# Mutating an antibody Fv against ribosomal protein uS17c

The target, small ribosomal subunit protein uS17c from flowering plants (Magnoliopsida), poses a problem of mixed chemistry. The site lies mostly on strands where hydrophobic side chains sit among charged ones, so a binder must cover nonpolar surface without stranding the charges beside it. All structures and binding outcomes here are computed, not measured.

Target sequence: MKPVIGMVVSNKMQKSVVVAVDHLFHHKLYNRYVKRTSKFMAHDENNECNIGDRVRLDPSRPLSKRKHWVVAEILKKARIYVPPSAKSSESSTNA

Starting Fv: VH: EVQLVESGAEVVKPGASVKMSCKASGYTFTSYFMHWIKQTPGQGLEWIGAIYPKNGFTSYTQKFKVKATLTSDKSSSTAYMQLSSLTSEDSAVYFCARTELTPPFYLDYWGQGTSVTVSS VL: DIVMTQSPASLTVSLGQRATISCRASKSFSESNSEYLHWYQQRPGQPPKLLIYLADLLESGVPARFNGSGSGTDFTLNIHPVEEEDAATYYCQHYDNMRLTFGSGTKLEIK

In silico complex, binder last:
């Protein structure tokens, strides 16, 4: 299995997130490739992910019955807020 | 290491056809889309279409549906593009490049380009 | 079909200054695909090379002086400070439902 990129859609559980991952699916009847979205449960050891974060998932040994992925990197934080008095943090961007 | 090596430059006459190749190595050829892109000095980069070697699926930009034919040979890990009824407007550099079936859907590896010159 | 328009078509920038390149879509993309926007650098005689993916993420090995931003239909590539090796043509590229659309290109020259 290869690393995948997706968006966090749930972080309700301790050390676990649900990540929506797009992929191309072959619709045989119409002979077309269409985008579909699958949801994967992934391990988030430090509970760092928020809903809307874009993350890279690495495959791992089964950590539970449904959890075969680890959050390897948070590529982009969801835009939530930047404190107005502290502009010393790195710039944030809209995506 | 992933490599895409394209066939050499072509000089051809109007009305002829040309078939160029893109030989892939360093990855599972059948697991990625192969794309073809036209580059001209005045119009930059234009996407021609793609082939998925695993099942032979092809998709083309409308402009190129009659002009271009994409094929592949799984046993040699080679993608092909044939251009028909050549005119001076077909003079360009043609790249092959691949994408994964998952995000981010960018062209991560490119061939070196095949130059086609159509001289009247 | 969607047209991606870049501006300016060319620019000349002094070494160490800022280059700003914009990429604009002729109409809205599908909302689910709005962030599949990538930037490529093409030096003379070479194929394009990925610089920025998903509008604002740097590809591995790309210097931090490259910065991408934007969303929806309007996207920007900034280069600051500009170095001599940055002389190239820059293309945005959008992906929508198996269709790839390239911007018109911007040639950057260094003086």
């Amino acid at each position: 299995m290869k690393p995948v990129i997706g968006m966090v859609v749930s972080n309700k559980m301790q050390k676990s997130v649900v990540v929506a991952v797009d992929h191309l699916f072959h619709h045989k009847l119409y002979n077309r490739y269409v985008k579909r979205t699958s949801k994967f449960m992934a391990h988030d050891e430090n509970n760092e992910c928020n809903i809307g974060d874009r993350v890279r998932l690495d495959p791992s040994r089964p950590l539970s019955k449904r959890k075969h992925w680890v959050v390897a990197e948070i590529l982009k934080k969801a835009r939530i807020y930047v404190p107005p008095s502290a502009k010393s943090s790195e710039s944030s961007t809209n995506a | 290491e992933v490599q895409l090596v394209e066939s050499g430059a072509e000089v051809v006459k109007p009305g002829a056809s040309v078939k160029m190749s893109c030989k892939a190595s360093g990855y599972t050829f059948t697991s990625y889309f192969m794309h073809w892109i036209k580059q001209t000095p005045g119009q930059g980069l234009e996407w021609i279409g793609a082939i998925y070697p695993k099942n032979g699926f092809t998709s083309y930009t409308q402009k190129f549906k009659v002009k271009a034919t994409l094929t592949s040979d799984k046993s040699s890990s080679t993608a092909y593009m044939q251009l028909s009824s050549l005119t001076s407007e077909d003079s360009a550099v043609y790249f092959c490049a691949r994408t994964e079936l998952t995000p981010p859907f960018y062209l991560d590896y490119w061939g070196q380009g095949t130059s086609v010159t159509v001289s009247s | 079909d969607i047209v991606m328009t870049q501006s300016p078509a060319s620019l000349t920038v002094s070494l160490g200054q800022r280059a700003t390149i914009s990429c604009r879509a002729s109409k809205s993309f599908s909302e689910s695909n709005s962030e599949y926007l990538h930037w490529y650098q093409q030096r003379p005689g070479q194929p394009p090379k990925l610089l920025i993916y998903l509008a604002d993420l740097l590809e591995s090995g790309v210097p931090a002086r490259f910065n991408g931003s934007g969303s929806g239909t309007d996207f920007t590539l900034n280069i600051h400070p500009v170095e001599e090796e940055d002389a190239a043509t820059y293309y945005c590229q959008h992906y929508d439902n198996m269709r790839l659309t390239f911007g018109s290109g911007t040639k950057l020259e260094i003086k």

Residues are numbered sequentially along each chain. Binder residues carry VH or VL, and the rest belong to the target.

At the start, VH CDR-H2 gathers around Y33, and CDR-H3 lies along I5 and D22 to L24. VL reaches D22, L24, K35, L75 and K76. Each candidate is made from the baseline, the best design so far, and compared with it.

## VL N to F at position 33

If N is changed to F at VL position 33, binding to the target probably improves. The asparagine in CDR-L1 has no steady partner, whereas the ring rests on M7, V9, A20 and T37, and covering this largely nonpolar patch plausibly explains the gain. Elsewhere, VL L54 gains a backbone hydrogen bond to R54, while VL D56 loses its salt bridge to K76 and VH N55 its hydrogen bond to H26. This candidate becomes the baseline.

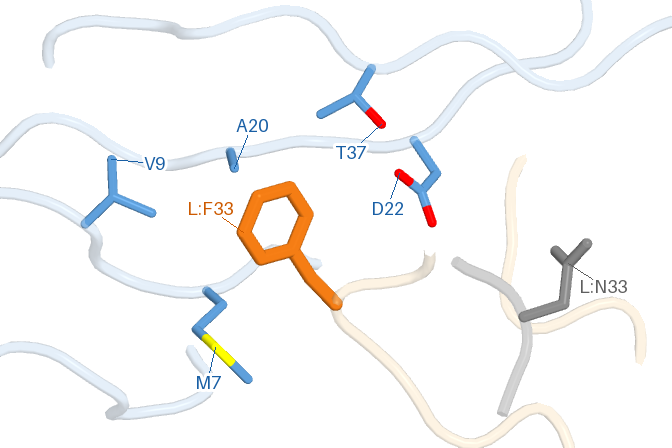
VL N to F at position 33 near M7, V9, A20, D22 and T37, with the old binder laid onto the new pose, the old side chain gray, the new one orange and target residues blue. Here and below, any dashes link polar atoms that lie close in one sampled model; the discussion ignores those that don't recur across predictions.

## VL S to R at position 30 and Y to G at position 36

In silico, S to R at VL position 30 with Y to G at VL position 36 should sharply lower affinity. No reliable pose emerges. In these CDR-L1 positions, the serine only grazes K35, but the tyrosine lies against D22 and hydrogen-bonds to it. Glycine can do neither, and arginine brings positive charge near a lysine, so either mutation could be responsible.

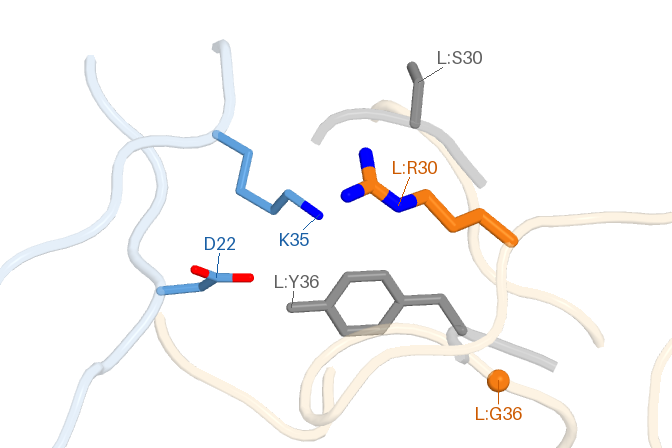
VL S to R at position 30 and Y to G at position 36, with D22 and K35.

## VL F to Y at position 33 and L to N at position 57

Make F to Y at VL position 33 and L to N at VL position 57, and predicted binding drops steeply. The baseline ring covers the M7 patch, and the CDR-L2 leucine leans on R54, L75 and K76. Both mutations add polarity to packed surfaces, which may be why the model cannot place this candidate with confidence.

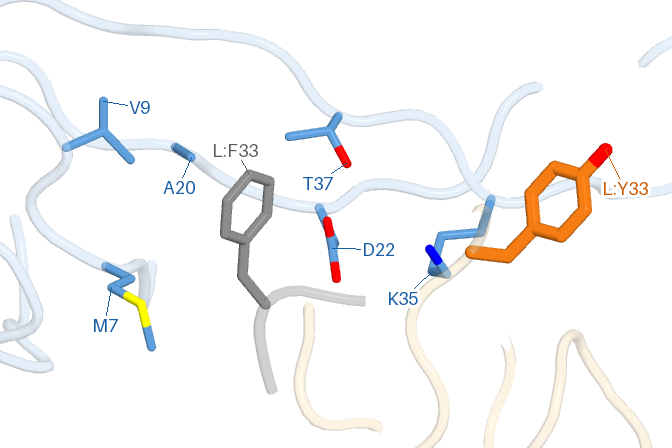
VL F to Y at position 33, laid onto the earlier pose near M7, V9, A20, D22, K35 and T37.

## VH F to R at position 57

With F to R at VH position 57, the candidate is predicted to fall far below the baseline. The CDR-H2 phenylalanine spreads across N31, R32 and Y33, and with arginine there is no trustworthy pose. The likely cost is trading a flat packing surface for a positive charge near R32.

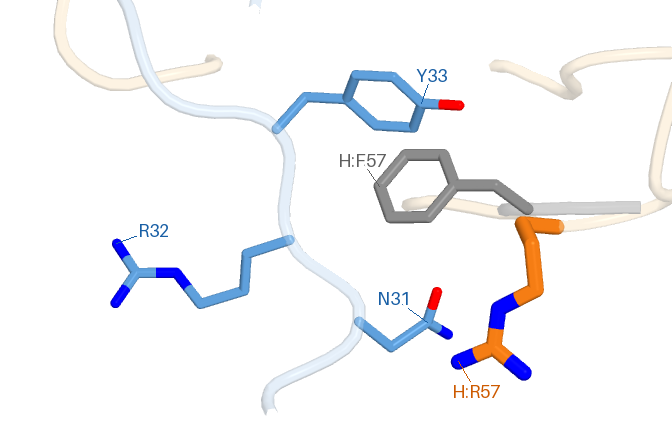
VH F to R at position 57, laid onto the earlier pose beside N31, R32 and Y33.

## VL Y to P at position 53

If Y is changed to P at VL position 53, binding is probably badly compromised. This framework tyrosine only brushes I5 and L75, so its contacts do not explain why the pose becomes uncertain. Proline may distort the backbone leading into CDR-L2.

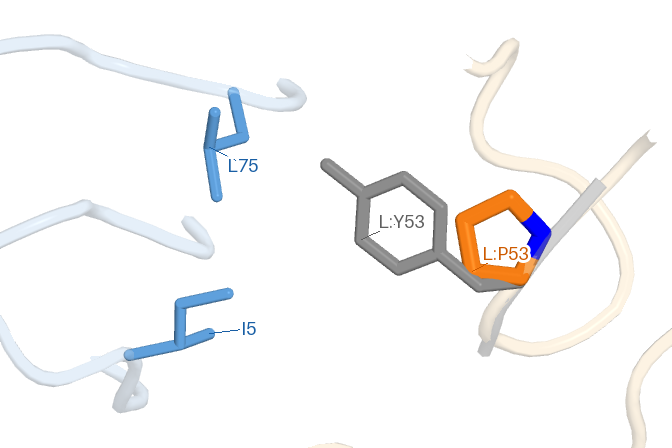
VL Y to P at position 53, laid onto the earlier pose near I5 and L75.

## VL Y to F at position 95

In silico, Y to F at VL position 95 should raise affinity. The CDR-L3 tyrosine hardly reaches L24, while phenylalanine settles against it, suggesting that a ring without the hydroxyl better suits this leucine. VL D56 also gains packing on K76, and VL N97 on V34. The mutation is carried forward.

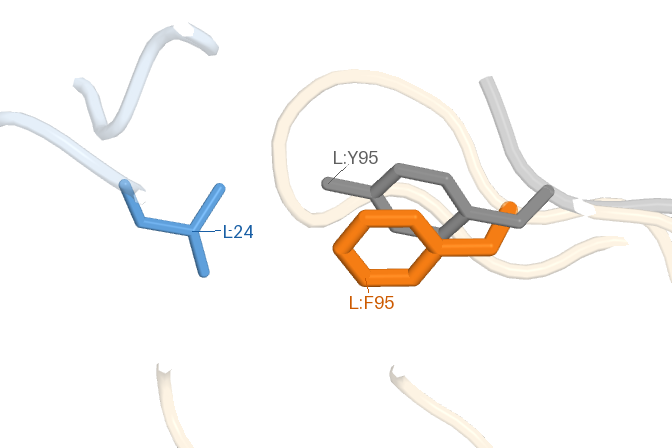
VL Y to F at position 95, beside L24.

## VL E to K at position 31

Make E to K at VL position 31, and predicted binding stays about where it is. Both side chains in this CDR-L1 position merely skim K35, apparently too loosely for a charge reversal to matter. The baseline keeps glutamate.

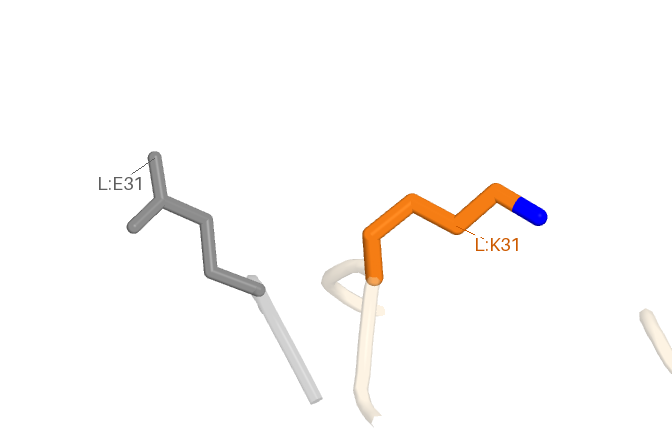
VL E to K at position 31, with no target residue close enough to be drawn.

## VL F to V at position 33

With F to V at VL position 33, the candidate is predicted to roughly match the baseline. Valine keeps the contact with A20 but gives up M7, V9 and T37. A modest hydrophobic contact may therefore supply much of this position's benefit. Phenylalanine stays.

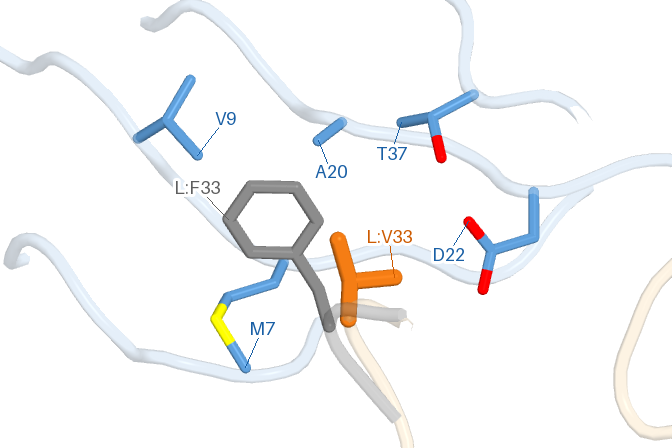
VL F to V at position 33, with M7, V9, A20, D22 and T37.

## VH F to Y at position 33

If F is changed to Y at VH position 33, binding probably suffers severely. The CDR-H1 ring packs against the target's Y33, and adding a hydroxyl leaves no dependable pose. The spot may lack either room or a hydrogen-bond partner for that group.

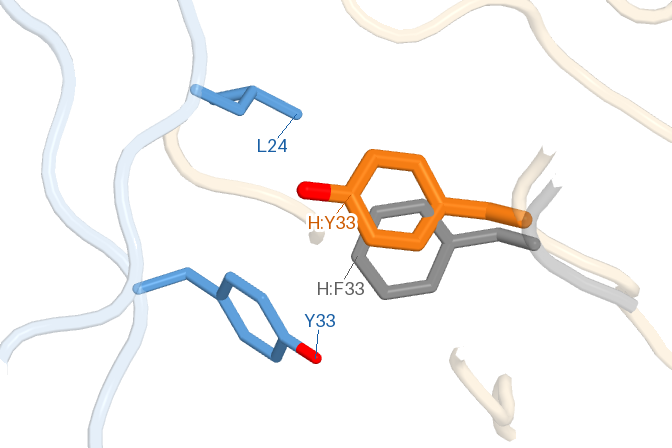
VH F to Y at position 33, beside the target's L24 and Y33.

## VL Y to E at position 36

In silico, Y to E at VL position 36 should lower affinity. Tyrosine packs on D22 and hydrogen-bonds to it, whereas glutamate holds no steady contact, as might be expected of one carboxylate near another. Packing is also lost between VL F33 and V9, VL L57 and K76, and VL F95 and L24.

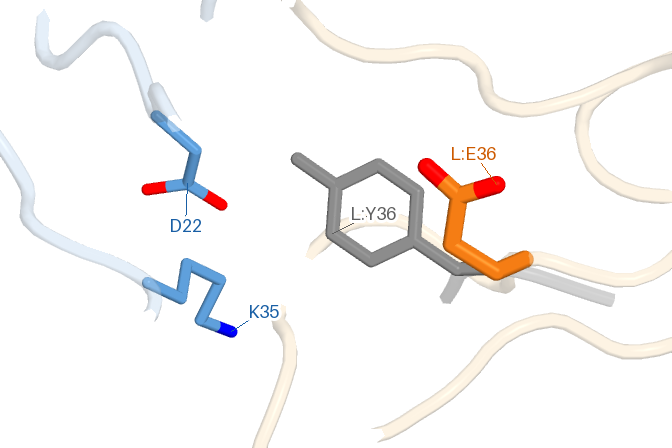
VL Y to E at position 36, with D22 and K35.

## VH P to M at position 103 and F to L at position 105

Make P to M at VH position 103 and F to L at VH position 105, and predicted binding goes up. In CDR-H3, proline packs only on D22. Methionine adds I5 and V21 and forms a backbone-to-backbone hydrogen bond with D22, perhaps helped by the amide hydrogen that proline lacks. Leucine keeps the old ring's contact with L24, and VL F33 gains D22 while losing V9. The contacts point toward methionine, but neither mutation is tested alone. Both enter the baseline.

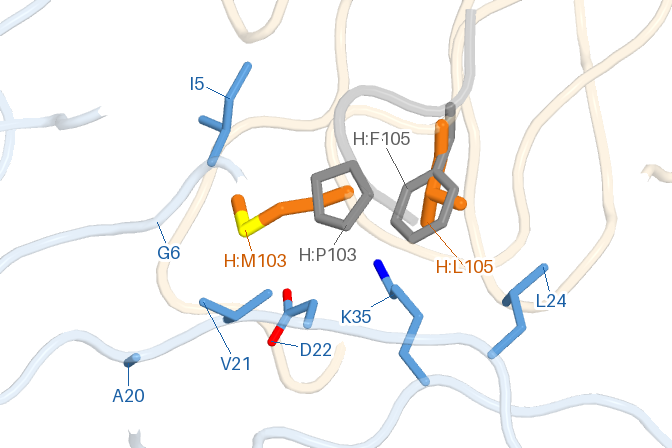
VH P to M at position 103 and F to L at position 105, with I5, G6, A20, V21, D22, L24 and K35.

## VL L to F at position 57 and N to F at position 97

With L to F at VL position 57 and N to F at VL position 97, the candidate is predicted to underperform the baseline by a wide margin. VL F97 packs on L24 and K35, where the CDR-L3 asparagine made only glancing contacts. However, VL F57 retains K76 while losing R54 and L75, and VL D56 loses its salt bridge to R54 and its packing on K76. The bulkier ring may unseat CDR-L2, though either mutation could contribute.

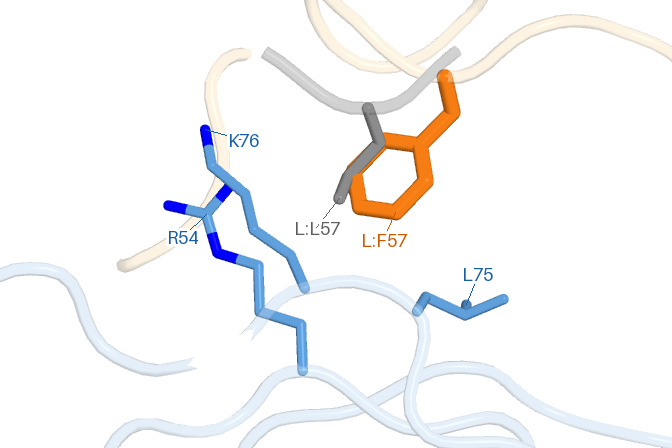
VL L to F at position 57, with R54, L75 and K76.

## VH E to K at position 100 and VL D to N at position 56

If E is changed to K at VH position 100 and D to N at VL position 56, binding is probably weakened. The CDR-H3 glutamate forms a salt bridge with K2, while lysine just grazes P3. The CDR-L2 aspartate pairs with R54, packs on K76 and shares a backbone hydrogen bond with it, while asparagine keeps only a hydrogen bond to R54. Lost charge pairing at either end could explain the decline.

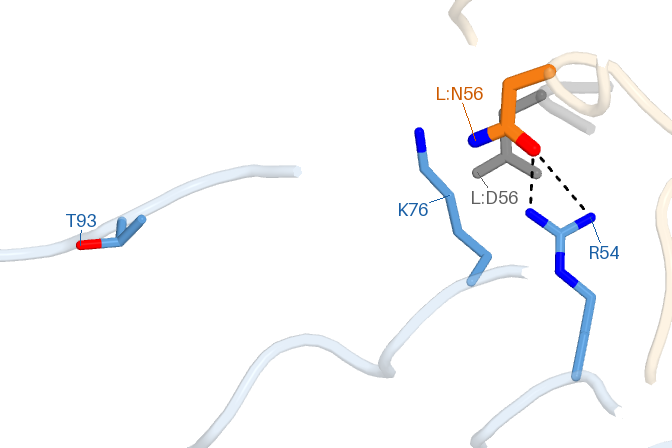
VL D to N at position 56, with R54, K76 and T93.

## VH L to F at position 105 and VL L to I at position 57

In silico, L to F at VH position 105 with L to I at VL position 57 should raise affinity. The restored phenylalanine now spans D22, H23 and L24, where leucine reached only L24, and VH M103 extends to G6. Isoleucine preserves the contacts with R54, L75 and K76. Broader CDR-H3 packing is a plausible cause, but the gain belongs to the pair, which becomes the baseline.

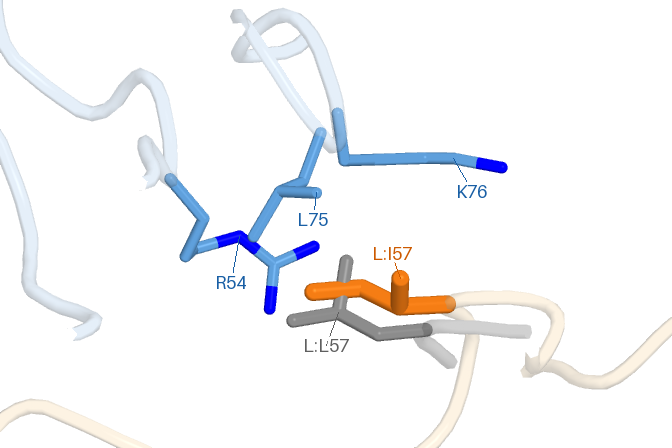
VL L to I at position 57, with R54, L75 and K76.

## VH F to Q at position 57 and VL D to G at position 56

Make F to Q at VH position 57 and D to G at VL position 56, and predicted binding falls sharply, with no credible pose. Glutamine removes the ring lying across N31, R32 and Y33, and glycine removes the carboxylate paired with R54. Their separate costs are unknown.

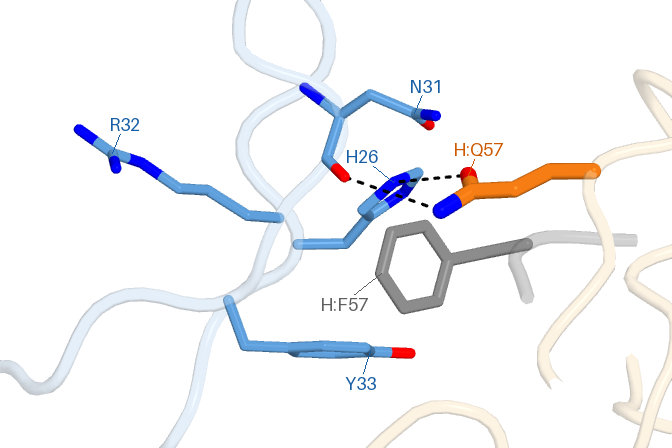
VH F to Q at position 57, with H26, N31, R32 and Y33.

## VH F to K at position 57 and VL L to R at position 54

With F to K at VH position 57 and L to R at VL position 54, the candidate is predicted to trail the baseline badly. Its pose is unresolved. Lysine replaces the ring beside R32, and arginine takes a CDR-L2 position that shares a backbone hydrogen bond with the target's R54. Repulsion is possible at both places, although losing the ring may be enough.

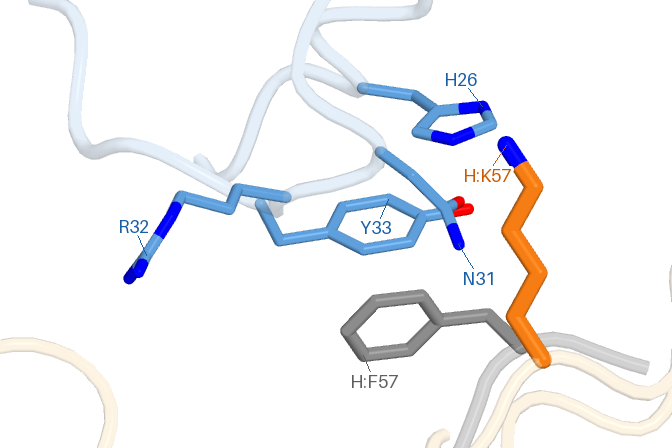
VH F to K at position 57, laid onto the earlier pose near H26, N31, R32 and Y33.

## VH T to R at position 102 and VL D to S at position 56

If T is changed to R at VH position 102 and D to S at VL position 56, binding is probably compromised. Arginine keeps the CDR-H3 threonine's contact with H23 and adds V4, but puts its charge close to K2. Serine loses the R54 salt bridge and scarcely meets K76, and the backbone bond between VL L54 and R54 disappears. Poorer charge matching seems to outweigh the added packing.

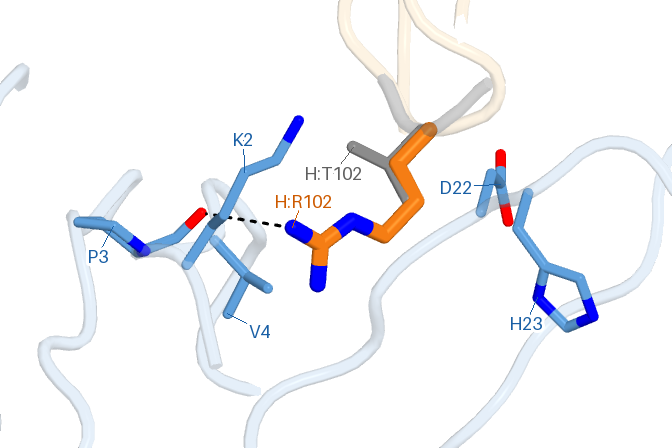
VH T to R at position 102, with K2, P3, V4, D22 and H23.

## VL F to Y at position 33 and Y to I at position 53

In silico, F to Y at VL position 33 with Y to I at VL position 53 should greatly lower affinity. VL Y33 keeps M7 and A20 and exchanges D22 for V9 and T37. VL I53 only brushes I5 and no longer reaches L75, and VL L54 loses its backbone bond to R54. These shifts do not readily explain so large a drop, or show which mutation causes it.

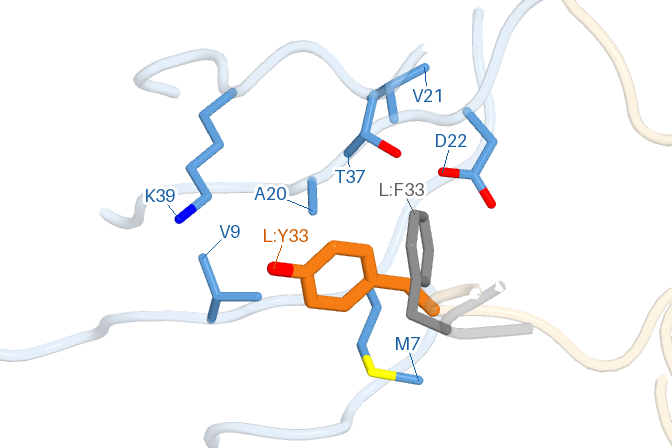
VL F to Y at position 33, with M7, V9, A20, V21, D22, T37 and K39.

## The resulting design

The best design carries P to M at VH position 103, together with N to F at position 33, L to I at position 57 and Y to F at position 95 in VL. VH position 105 is back to its original phenylalanine. Predicted binding is far better than at the start, and the interface is modelled with confidence.

Final Fv: VH: EVQLVESGAEVVKPGASVKMSCKASGYTFTSYFMHWIKQTPGQGLEWIGAIYPKNGFTSYTQKFKVKATLTSDKSSSTAYMQLSSLTSEDSAVYFCARTELTMPFYLDYWGQGTSVTVSS VL: DIVMTQSPASLTVSLGQRATISCRASKSFSESFSEYLHWYQQRPGQPPKLLIYLADILESGVPARFNGSGSGTDFTLNIHPVEEEDAATYYCQHFDNMRLTFGSGTKLEIK

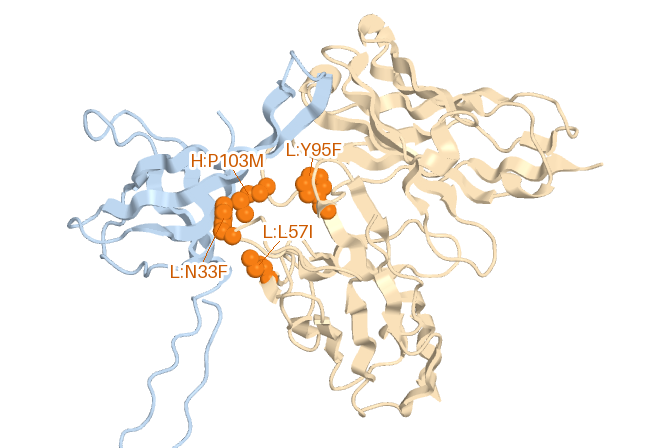
The whole final complex, with the target pale blue, the binder pale orange and side chains that differ from the start as orange spheres.

## What this target wants from a binder

The predictions favor hydrophobic cover along the central strands. VL position 33 suits a nonpolar side chain over A20, with valine doing about as well as phenylalanine, and VL position 95 prefers phenylalanine to tyrosine against L24. In CDR-H3, the favored combination has VH M103 and VH F105 along I5 and V21 to L24, with VH L101 and VH M103 bonding to the target's backbone. Around the target's Y33, the predictions favor keeping phenylalanine at VH positions 33 and 57.

They also favor matching the charges around that surface, with VL Y36 hydrogen-bonded to D22, VL D56 paired with R54 and VH E100 retained near K2. VL position 57 appears to suit leucine or isoleucine against L75. The evidence for those last three positions comes only from paired mutations.

The changes predicted to be worth avoiding are an acid facing D22, a hydroxyl on VH F33, proline at VL position 53 and, less certainly, tyrosine at VL position 33. Positive charge near K2, R32 or R54 appears only in candidates with weaker predicted binding, whereas the loosely engaged VL position 31 tolerates either charge.